# A nanobody against Synechococcus acylphosphatase

The target was acylphosphatase from Synechococcus sp.

Target sequence: MSDRVRVHVWIRGRVQGVGFRAHTEAMALHAGVQGWVRNLRDGRVEAVFEGSPAAVEAMLRWCQQGSPGSVVEAIEQRSEPPEGLPTFEIRPTV

Starting nanobody, numbered sequentially along the chain: DVQLQESGGGLVQAGGSLRLSCAASGSISSFLIVGWWRQAPGKEREFVARIIDGEDTRLADSVKGRFTISIDSAENTLALQMNRLKPEDTAVYYCFAIDRPIYWGQGTQVTVSS

Predicted complex (target, then binder):
């Protein structure tokens, strides 16, 4: 797949305890995105999205609003070389 | 609140065709992602196809070359054209649309007889 991209994000706001990780996983399945999502102990959500440019862009736009009940205040993002991740998973909190 | 309604299901012989439609109470082209999943009896649901931003399409490998997904803006519907149907395509087909949460239709039965 020659047009695969990877974007790493850090999401701040009211984003923990509101189903954000579960919704992110569901969104990734529907968009066809691989990667992972986890809570950080400082209150942020961290995620990696790998896939086609259109699918990853859809994930990024969804993250700006987040799950129902969430309040997303800021997203930091960084483009990275694709790793070739095979699935999308929820990872342990760190 | 968004309402989705599928139509076009039915009984067809193997090798035949069906066209499914999904009507939305809002503008179908305004959703981030729209698409179709299916579920055969006793099996887990299976991704079929989706469109991102009305432009970028992806189909499951099992239906590539046989199914086509499209948006009809004039009719405000999402369509799934299913050709060269196989008994393995027998399932309830669910339309979905994503804005912030995921909205689902109630499903339409497709039965392909051998």
């Amino acid at each position: 797949m020659s047009d695969r991209v990877r974007v790493h994000v850090w999401i701040r706001g009211r984003v923990q305890g509101v189903g954000f990780r579960a919704h992110t996983e569901a969104m990734a399945l529907h968009a066809g995105v691989q990667g992972w999502v986890r809570n950080l102990r400082d209150g942020r959500v961290e995620a990696v999205f790998e896939g086609s440019p259109a699918a990853v862009e859809a994930m990024l736009r969804w993250c700006q609003q987040g799950s129902p009940g969430s309040v997303v205040e800021a997203i930091e993002q960084r483009s990275e070389p694709p790793e070739g991740l095979p699935t999308f998973e929820i990872r342990p909190t760190v | 609140d968004v309402q989705l309604q599928e139509s076009g299901g039915g009984l067809v012989q193997a090798g035949g065709s069906l066209r499914l439609s999904c009507a939305a109470s809002g503008s179908i082209s305004s959703f981030l992602i729209v698409g179709w999943w299916r579920q055969a009896p006793g099996k887990e649901r299976e991704f079929v196809a989706r469109i991102i931003d009305g432009e970028d399409t992806r189909l499951a490998d099992s239906v590539k070359g046989r199914f086509t997904i499209s948006i009809d803006s004039a009719e405000n519907t999402l369509a799934l054209q299913m050709n060269r149907l196989k008994p393995e395509d027998t399932a309830v087909y669910y339309c979905f649309a994503i804005d912030r949460p995921i909205y689902w239709g109630q499903g339409t039965q497709v039965t392909v007889s051998s």

All structures and changes in binding described here were computational predictions, and none was confirmed by measurement.

## The CDR loops around target A31 and Q65

Round 1 made R50M/I52V/R100N in the starting binder. In CDR2, R50 had hydrogen-bonded to the backbone of target A31, and I52 had rested against target A55 and A58. In CDR3, R100 had bonded through its own backbone to target W62, and also to the backbone of target Q65, G66, S67 and S70. Predicted affinity fell sharply relative to the starting design, which remained the current lead. No reliable binding pose emerged. Losing the arginines' hydrogen bonds was a plausible cause, though the substitutions could not be judged separately.

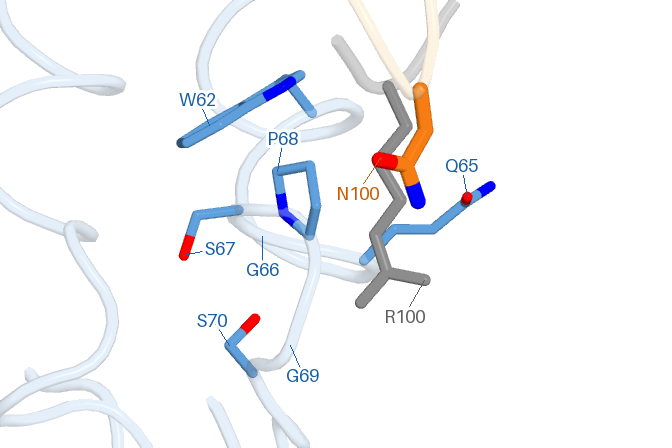
R100N, overlaid on the earlier pose near target W62 and Q65 to S70, with the old side chain gray, the new one orange and target residues blue. Only one of the repeated predictions is pictured each time, with dashes for its possible hydrogen bonds; the text follows the consensus of the predictions, so the two can differ.

Round 2 tried L32W/R50T, replacing a CDR1 leucine that touched target A58 and the arginine bonded to target A31. The model indicated a much weaker interface and could not place the variant with confidence. The bulk of tryptophan, the short reach of threonine, or both may have been responsible.

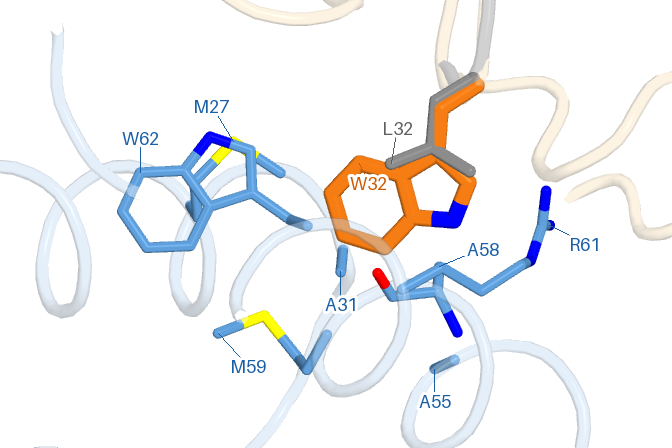
L32W, overlaid on the earlier pose, with target A58, R61, W62 and their neighbors.

Round 3 introduced I33L/P101Y. Binder I33 had lain against target A31, while P101 in CDR3 had only grazed target P68. The substitutions were predicted to enhance affinity, and the variant became the current lead. L33 reached both H30 and A31 of the target, Y101 settled against target P68, and binder L32 shifted from target A58 to R61. Aromatic rings pair well with proline, which suggested a source for the gain, but this round did not isolate it.

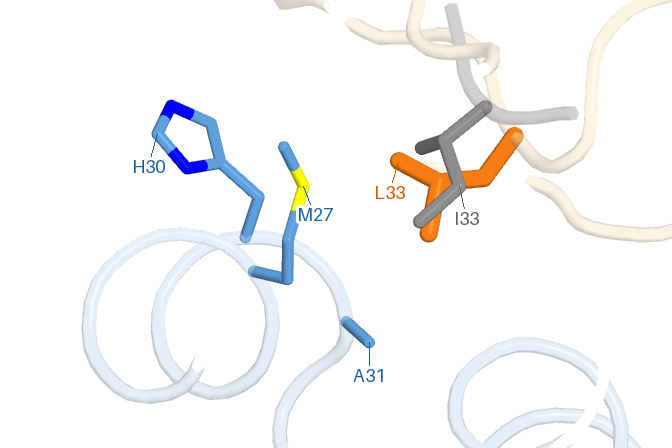
I33L beside target M27, H30 and A31.

Round 4 tested L33R/R100H, changing the leucine on target H30 and A31 and the arginine bonded to the target backbone from Q65 onward. Against the current lead, the variant ranked far lower for predicted binding. Its pose was uncertain. A charge at position 33 may have suited that close-packed site poorly, and histidine probably could not span the distance that arginine had.

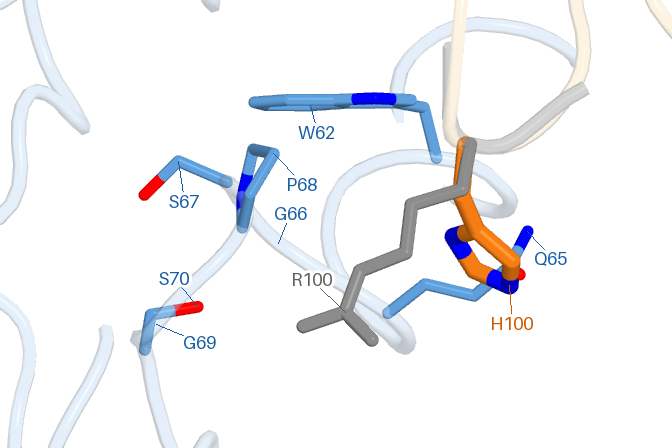
R100H, overlaid on the earlier pose, with target W62 and Q65 to S70.

Round 5 made L33I/I102P. Binder L33 had touched target H30 and A31, and I102 in CDR3 had touched target M27. Computed affinity dropped far below that of the current lead. I33 kept only target A31, while P102 lost target M27 and merely brushed H30. Proline may have removed useful nonpolar surface or constrained CDR3, although it was not tested alone.

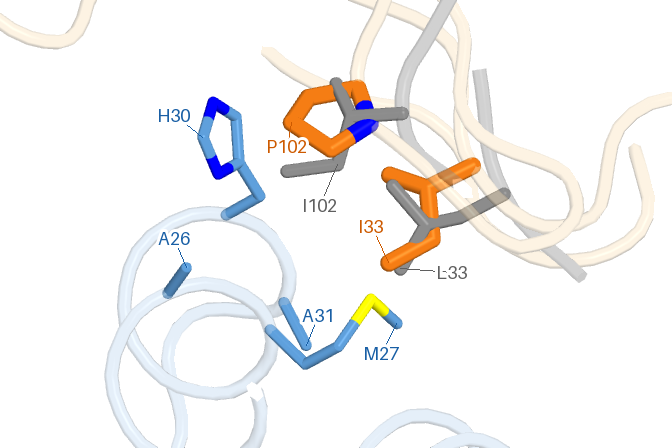
L33I/I102P with target A26, M27, H30 and A31.

## CDR2 and the target helices

Round 6 combined D53L/R58Q/F96D. In CDR2, D53 had scarcely reached target R61 and R58 had lain against target G32; in CDR3, F96 had rested on target H30. The modelled interface was stronger, and this variant became the current lead.

L53 now lay along target A54, E57, A58 and R61, where alanine methyl groups and the carbon stems of charged side chains offered a nonpolar surface. Q58 hydrogen-bonded to target S52, and D96 added a hydrogen bond to target H30 while staying close against it. Binder R50 moved its backbone bond from target A31 to H30. Any of these changes could have contributed.

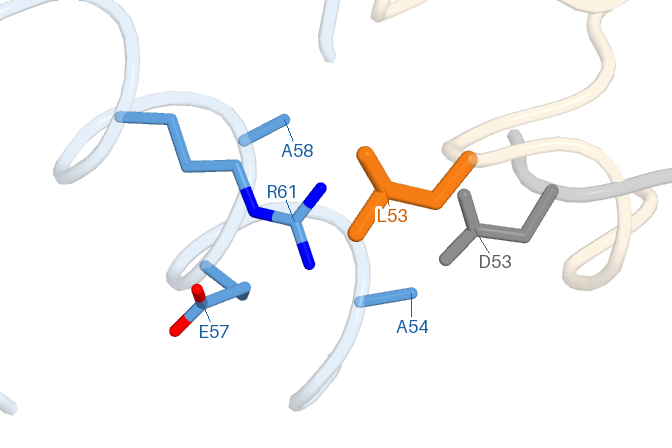
D53L with target A54, E57, A58 and R61.

Round 7 made the single CDR2 substitution D56Y. The aspartate had hydrogen-bonded to target S52 and touched target A54. The substitution enhanced predicted affinity and was carried forward. Y56 kept the A54 contact but not the hydrogen bond, and binder L53 lost touch with target A54, so the contacts did not explain the gain. Possibly a neutral ring was cheaper than a carboxylate to withdraw from water beside an alanine.

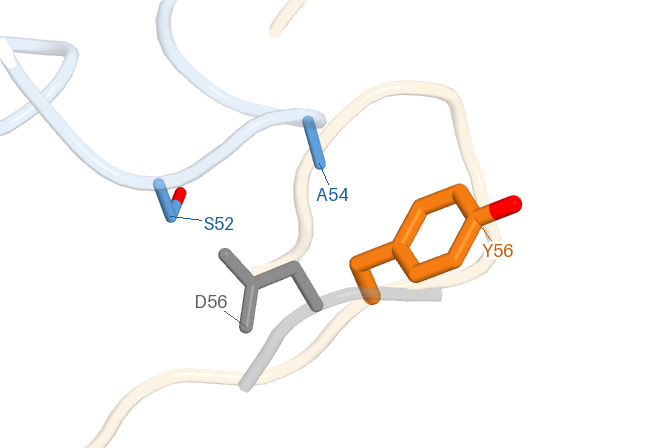
D56Y beside target S52 and A54.

## CDR1 and its neighbors at target H30 and W62

Round 8 tried L33I/I98Q. Binder L33 had touched target H30 and A31, and I98 in CDR3 had sat against target M27 and H30. The variant ranked far below the current lead in computed binding. No dependable pose was found. A polar amide may have been a poor replacement for isoleucine beside a methionine, though this round alone could not divide the blame.

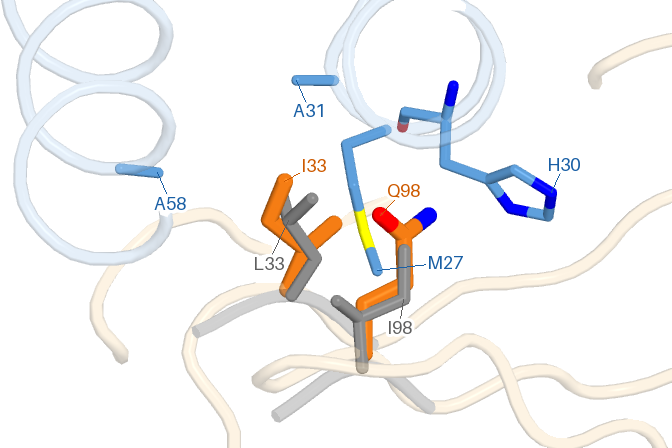
L33I/I98Q, overlaid on the earlier pose, with target M27, H30, A31 and A58.

Round 9 introduced L32Y/L53H/R100H. Binder L32 had touched target R61 and W62, L53 had covered target E57, A58 and R61, and R100 had held the target backbone between Q65 and S70. Expected affinity decreased greatly relative to the current lead. The model again gave no trustworthy arrangement. As in round 4, losing the arginine's bonds was a likely factor, perhaps compounded by replacing both leucines with more polar rings.

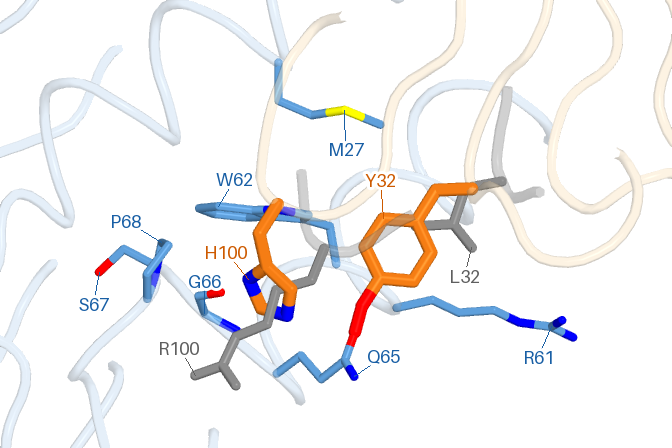
R100H and L32Y with target M27, R61, W62 and Q65 to P68.

Round 10 tested L33I alone, at the binder position touching target H30 and A31. In the model the interface was about as strong as before, and the current lead was retained. I33 kept target A31 and traded H30 for A58. The two isomers appeared nearly interchangeable, which pointed to I102P and I98Q as the likely liabilities in rounds 5 and 8, and to P101Y as the likely benefit in round 3.

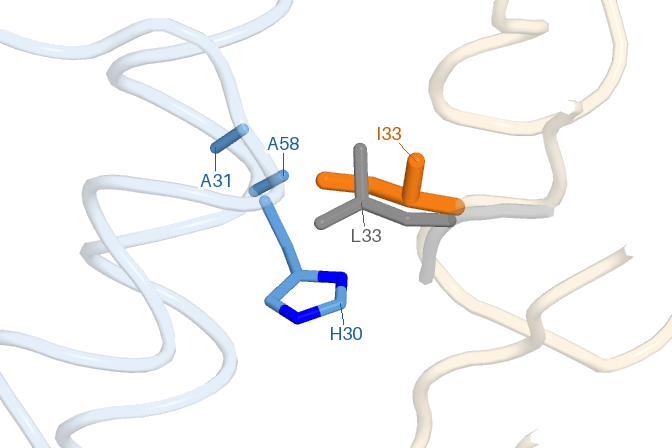
L33I with target H30, A31 and A58.

Round 11 made L33I/I52L, pairing the same exchange with one at a CDR2 isoleucine that touched target A54 and A55. The pair was predicted to enhance affinity, and both substitutions entered the current lead. L52 kept those contacts and added target A31, I33 touched target H30, A31 and A58 together, and binder L53 regained target A54. Since L33I alone had been neutral, I52L probably supplied the gain, by itself or with I33. Leucine branches farther from the backbone and may have filled the space among the alanines better.

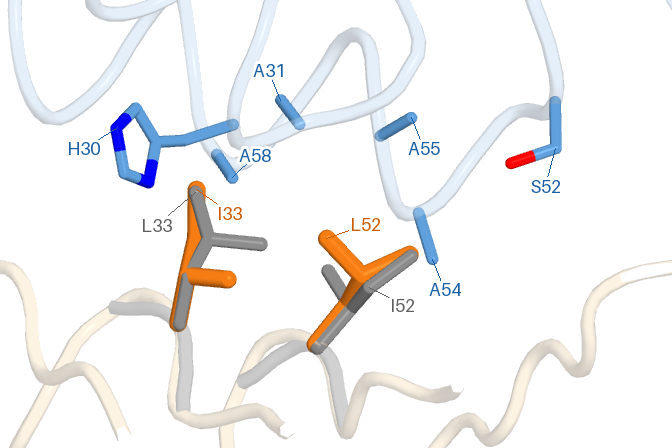
L33I/I52L with target H30, A31, S52, A54, A55 and A58.

## The target's P68 loop and A54 helix

Round 12 tried Y56D/Q58P/R100L. Binder Y56 had rested on target A54, Q58 had bonded to target S52, and R100 had bonded to target W62 and the backbone around the P68 loop. Compared with the current lead, the variant ranked far lower for predicted binding. D56 still touched A54, but P58 made no lasting contact. L100 kept the main-chain bond to target W62 and contact with Q65, yet lost every bond to the target backbone, as expected of a side chain without donors. That loss probably mattered, alongside the missing S52 bond and the reversal of round 7.

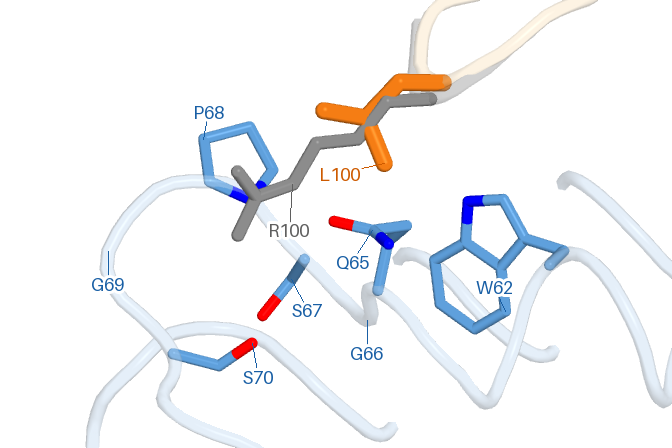
R100L with target W62 and Q65 to S70.

Round 13 introduced L53F/D99R. Binder L53 had covered target A54, E57, A58 and R61, while D99 in CDR3 had only skimmed target M27, W62 and Q65. Modelled affinity fell steeply relative to the current lead. F53 met the same partners, R99 stayed marginal, and binder I33 lost target H30. These small changes did not account for so large a drop. A poorly fitting ring or a new positive charge next to binder R100 might have done so.

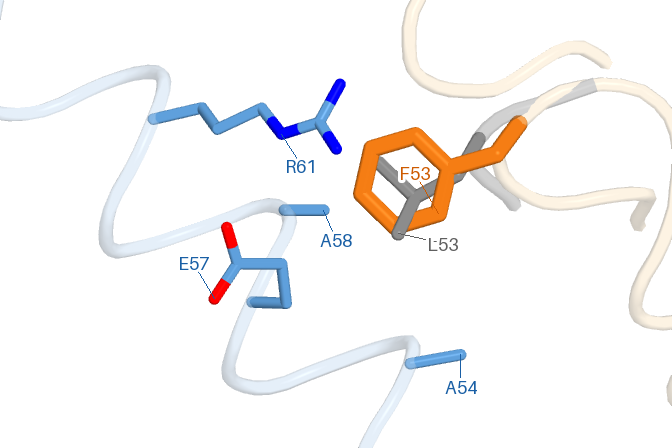
L53F with target A54, E57, A58 and R61.

Round 14 combined I33F/Y101F/I102M. Binder I33 had touched target H30, A31 and A58, Y101 had lain on target P68, and I102 had met target A26, M27 and H30. The model showed a much weaker interface. F33 and F101 kept their partners, but M102 lost target A26, and binder D96 no longer nestled against target H30. The larger residue at 33 may have crowded the H30 region, or flexible methionine may have fitted less snugly.

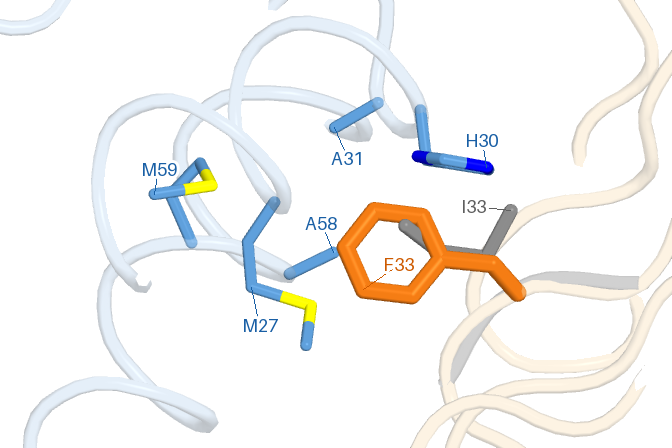
I33F with target M27, H30, A31, A58 and M59.

Round 15 made L32Y/I33F/D99E. Binder L32 had touched target R61 and W62, I33 had touched target H30, A31 and A58, and D99 had made only glancing contacts. The substitutions greatly reduced predicted affinity. Y32 gained a hydrogen bond to target Q65, but F33 lost target H30, and binder W37 and I102 lost target L29 and A26, respectively. Aromatic bulk in CDR1 may have pushed the surrounding surfaces apart, at a cost the new bond could not repay.

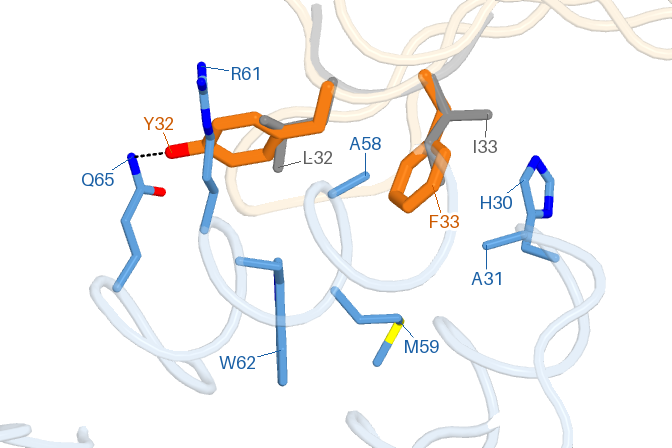
L32Y/I33F with target H30, A31, A58, M59, R61, W62 and Q65.

Round 16 tested L53S/Y56N. Binder L53 had lain along the target helix from A54 to R61, and Y56 had touched target A54. The variant ranked far beneath the current lead for computed binding. S53 hydrogen-bonded to target R61 but gave up the leucine's packing, while N56 still touched A54. This face of the helix seemed to reward nonpolar coverage more than an extra polar bond.

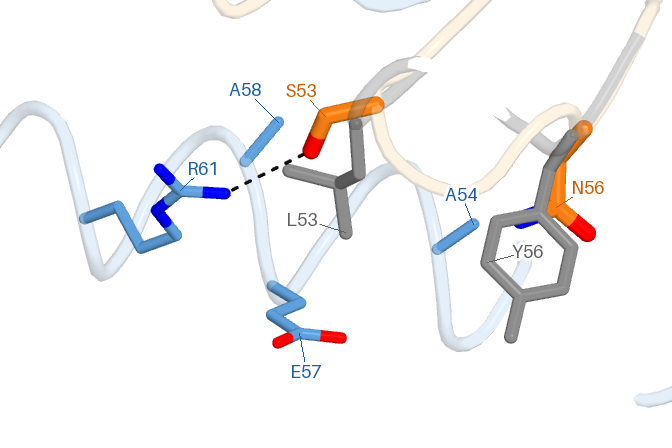
L53S/Y56N with target A54, E57, A58 and R61.

Round 17 made Y101F, removing the hydroxyl from the binder ring on target P68. Predicted affinity roughly matched that of the current lead, which was kept. F101 still lay on P68, although binder I33 lost target H30. The ring therefore seemed to matter more than its hydroxyl, and the drop in round 14 more likely came from I33F, I102M or both.

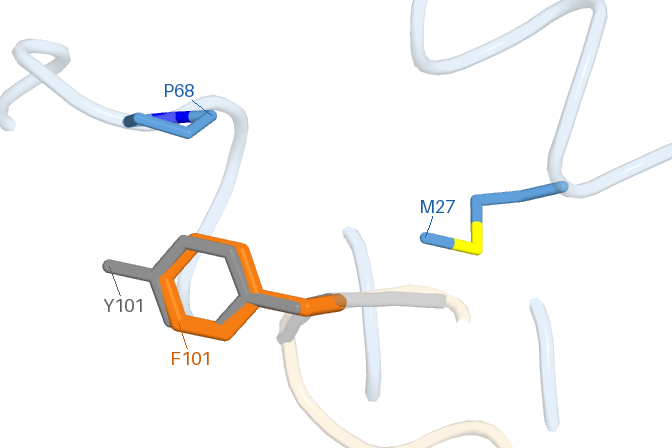
Y101F with target M27 and P68.

## The whole interface

The best design was the lead from round 11, which differed from the start by I52L/D53L/D56Y/R58Q/F96D/P101Y, position 33 having returned to isoleucine. It ranked far above the starting nanobody in predicted binding, and its interface was modelled with confidence.

Final sequence: DVQLQESGGGLVQAGGSLRLSCAASGSISSFLIVGWWRQAPGKEREFVARILLGEYTQLADSVKGRFTISIDSAENTLALQMNRLKPEDTAVYYCDAIDRYIYWGQGTQVTVSS

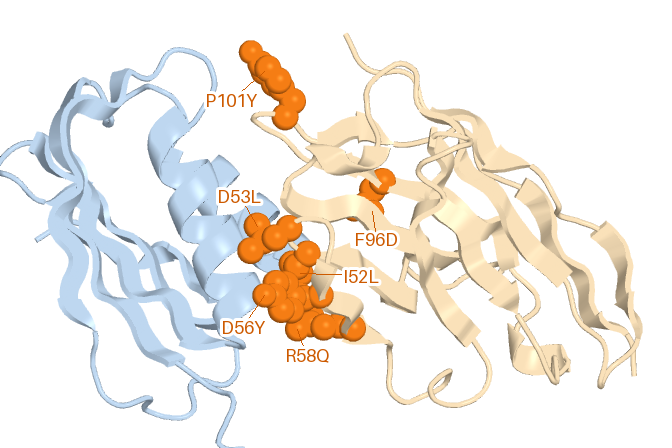
The final complex, with the target pale blue, the binder pale orange and the side chains that differ from the start as orange spheres.

The predictions favored a binder that covered the target's alanine-rich helices with medium-sized aliphatic side chains: L32, isoleucine or leucine at 33, L52 and L53, with I98 and I102 over target M27 and H30. They preferred tyrosine to aspartate at 56, beside target A54, and accepted tyrosine or phenylalanine at 101, against target P68. The favored polar contacts came from binder R100 to the target backbone around the P68 loop, from R50 and D96 to target H30, and from Q58 to target S52, although none of these residues was tested singly.

Every variant that replaced binder R50 or R100 fared much worse in the predictions. So did those with aromatic rings at 32, 33 or 53, arginine at 33, serine at 53, glutamine at 98, a replacement for D99, or proline at 58 or 102. All of these came in combination with other substitutions, so each was a reason for caution more than an established cause. Overall, the predictions favored keeping both arginines and refining the nonpolar fit, and they disfavored hydrogen bonds gained at the expense of packing.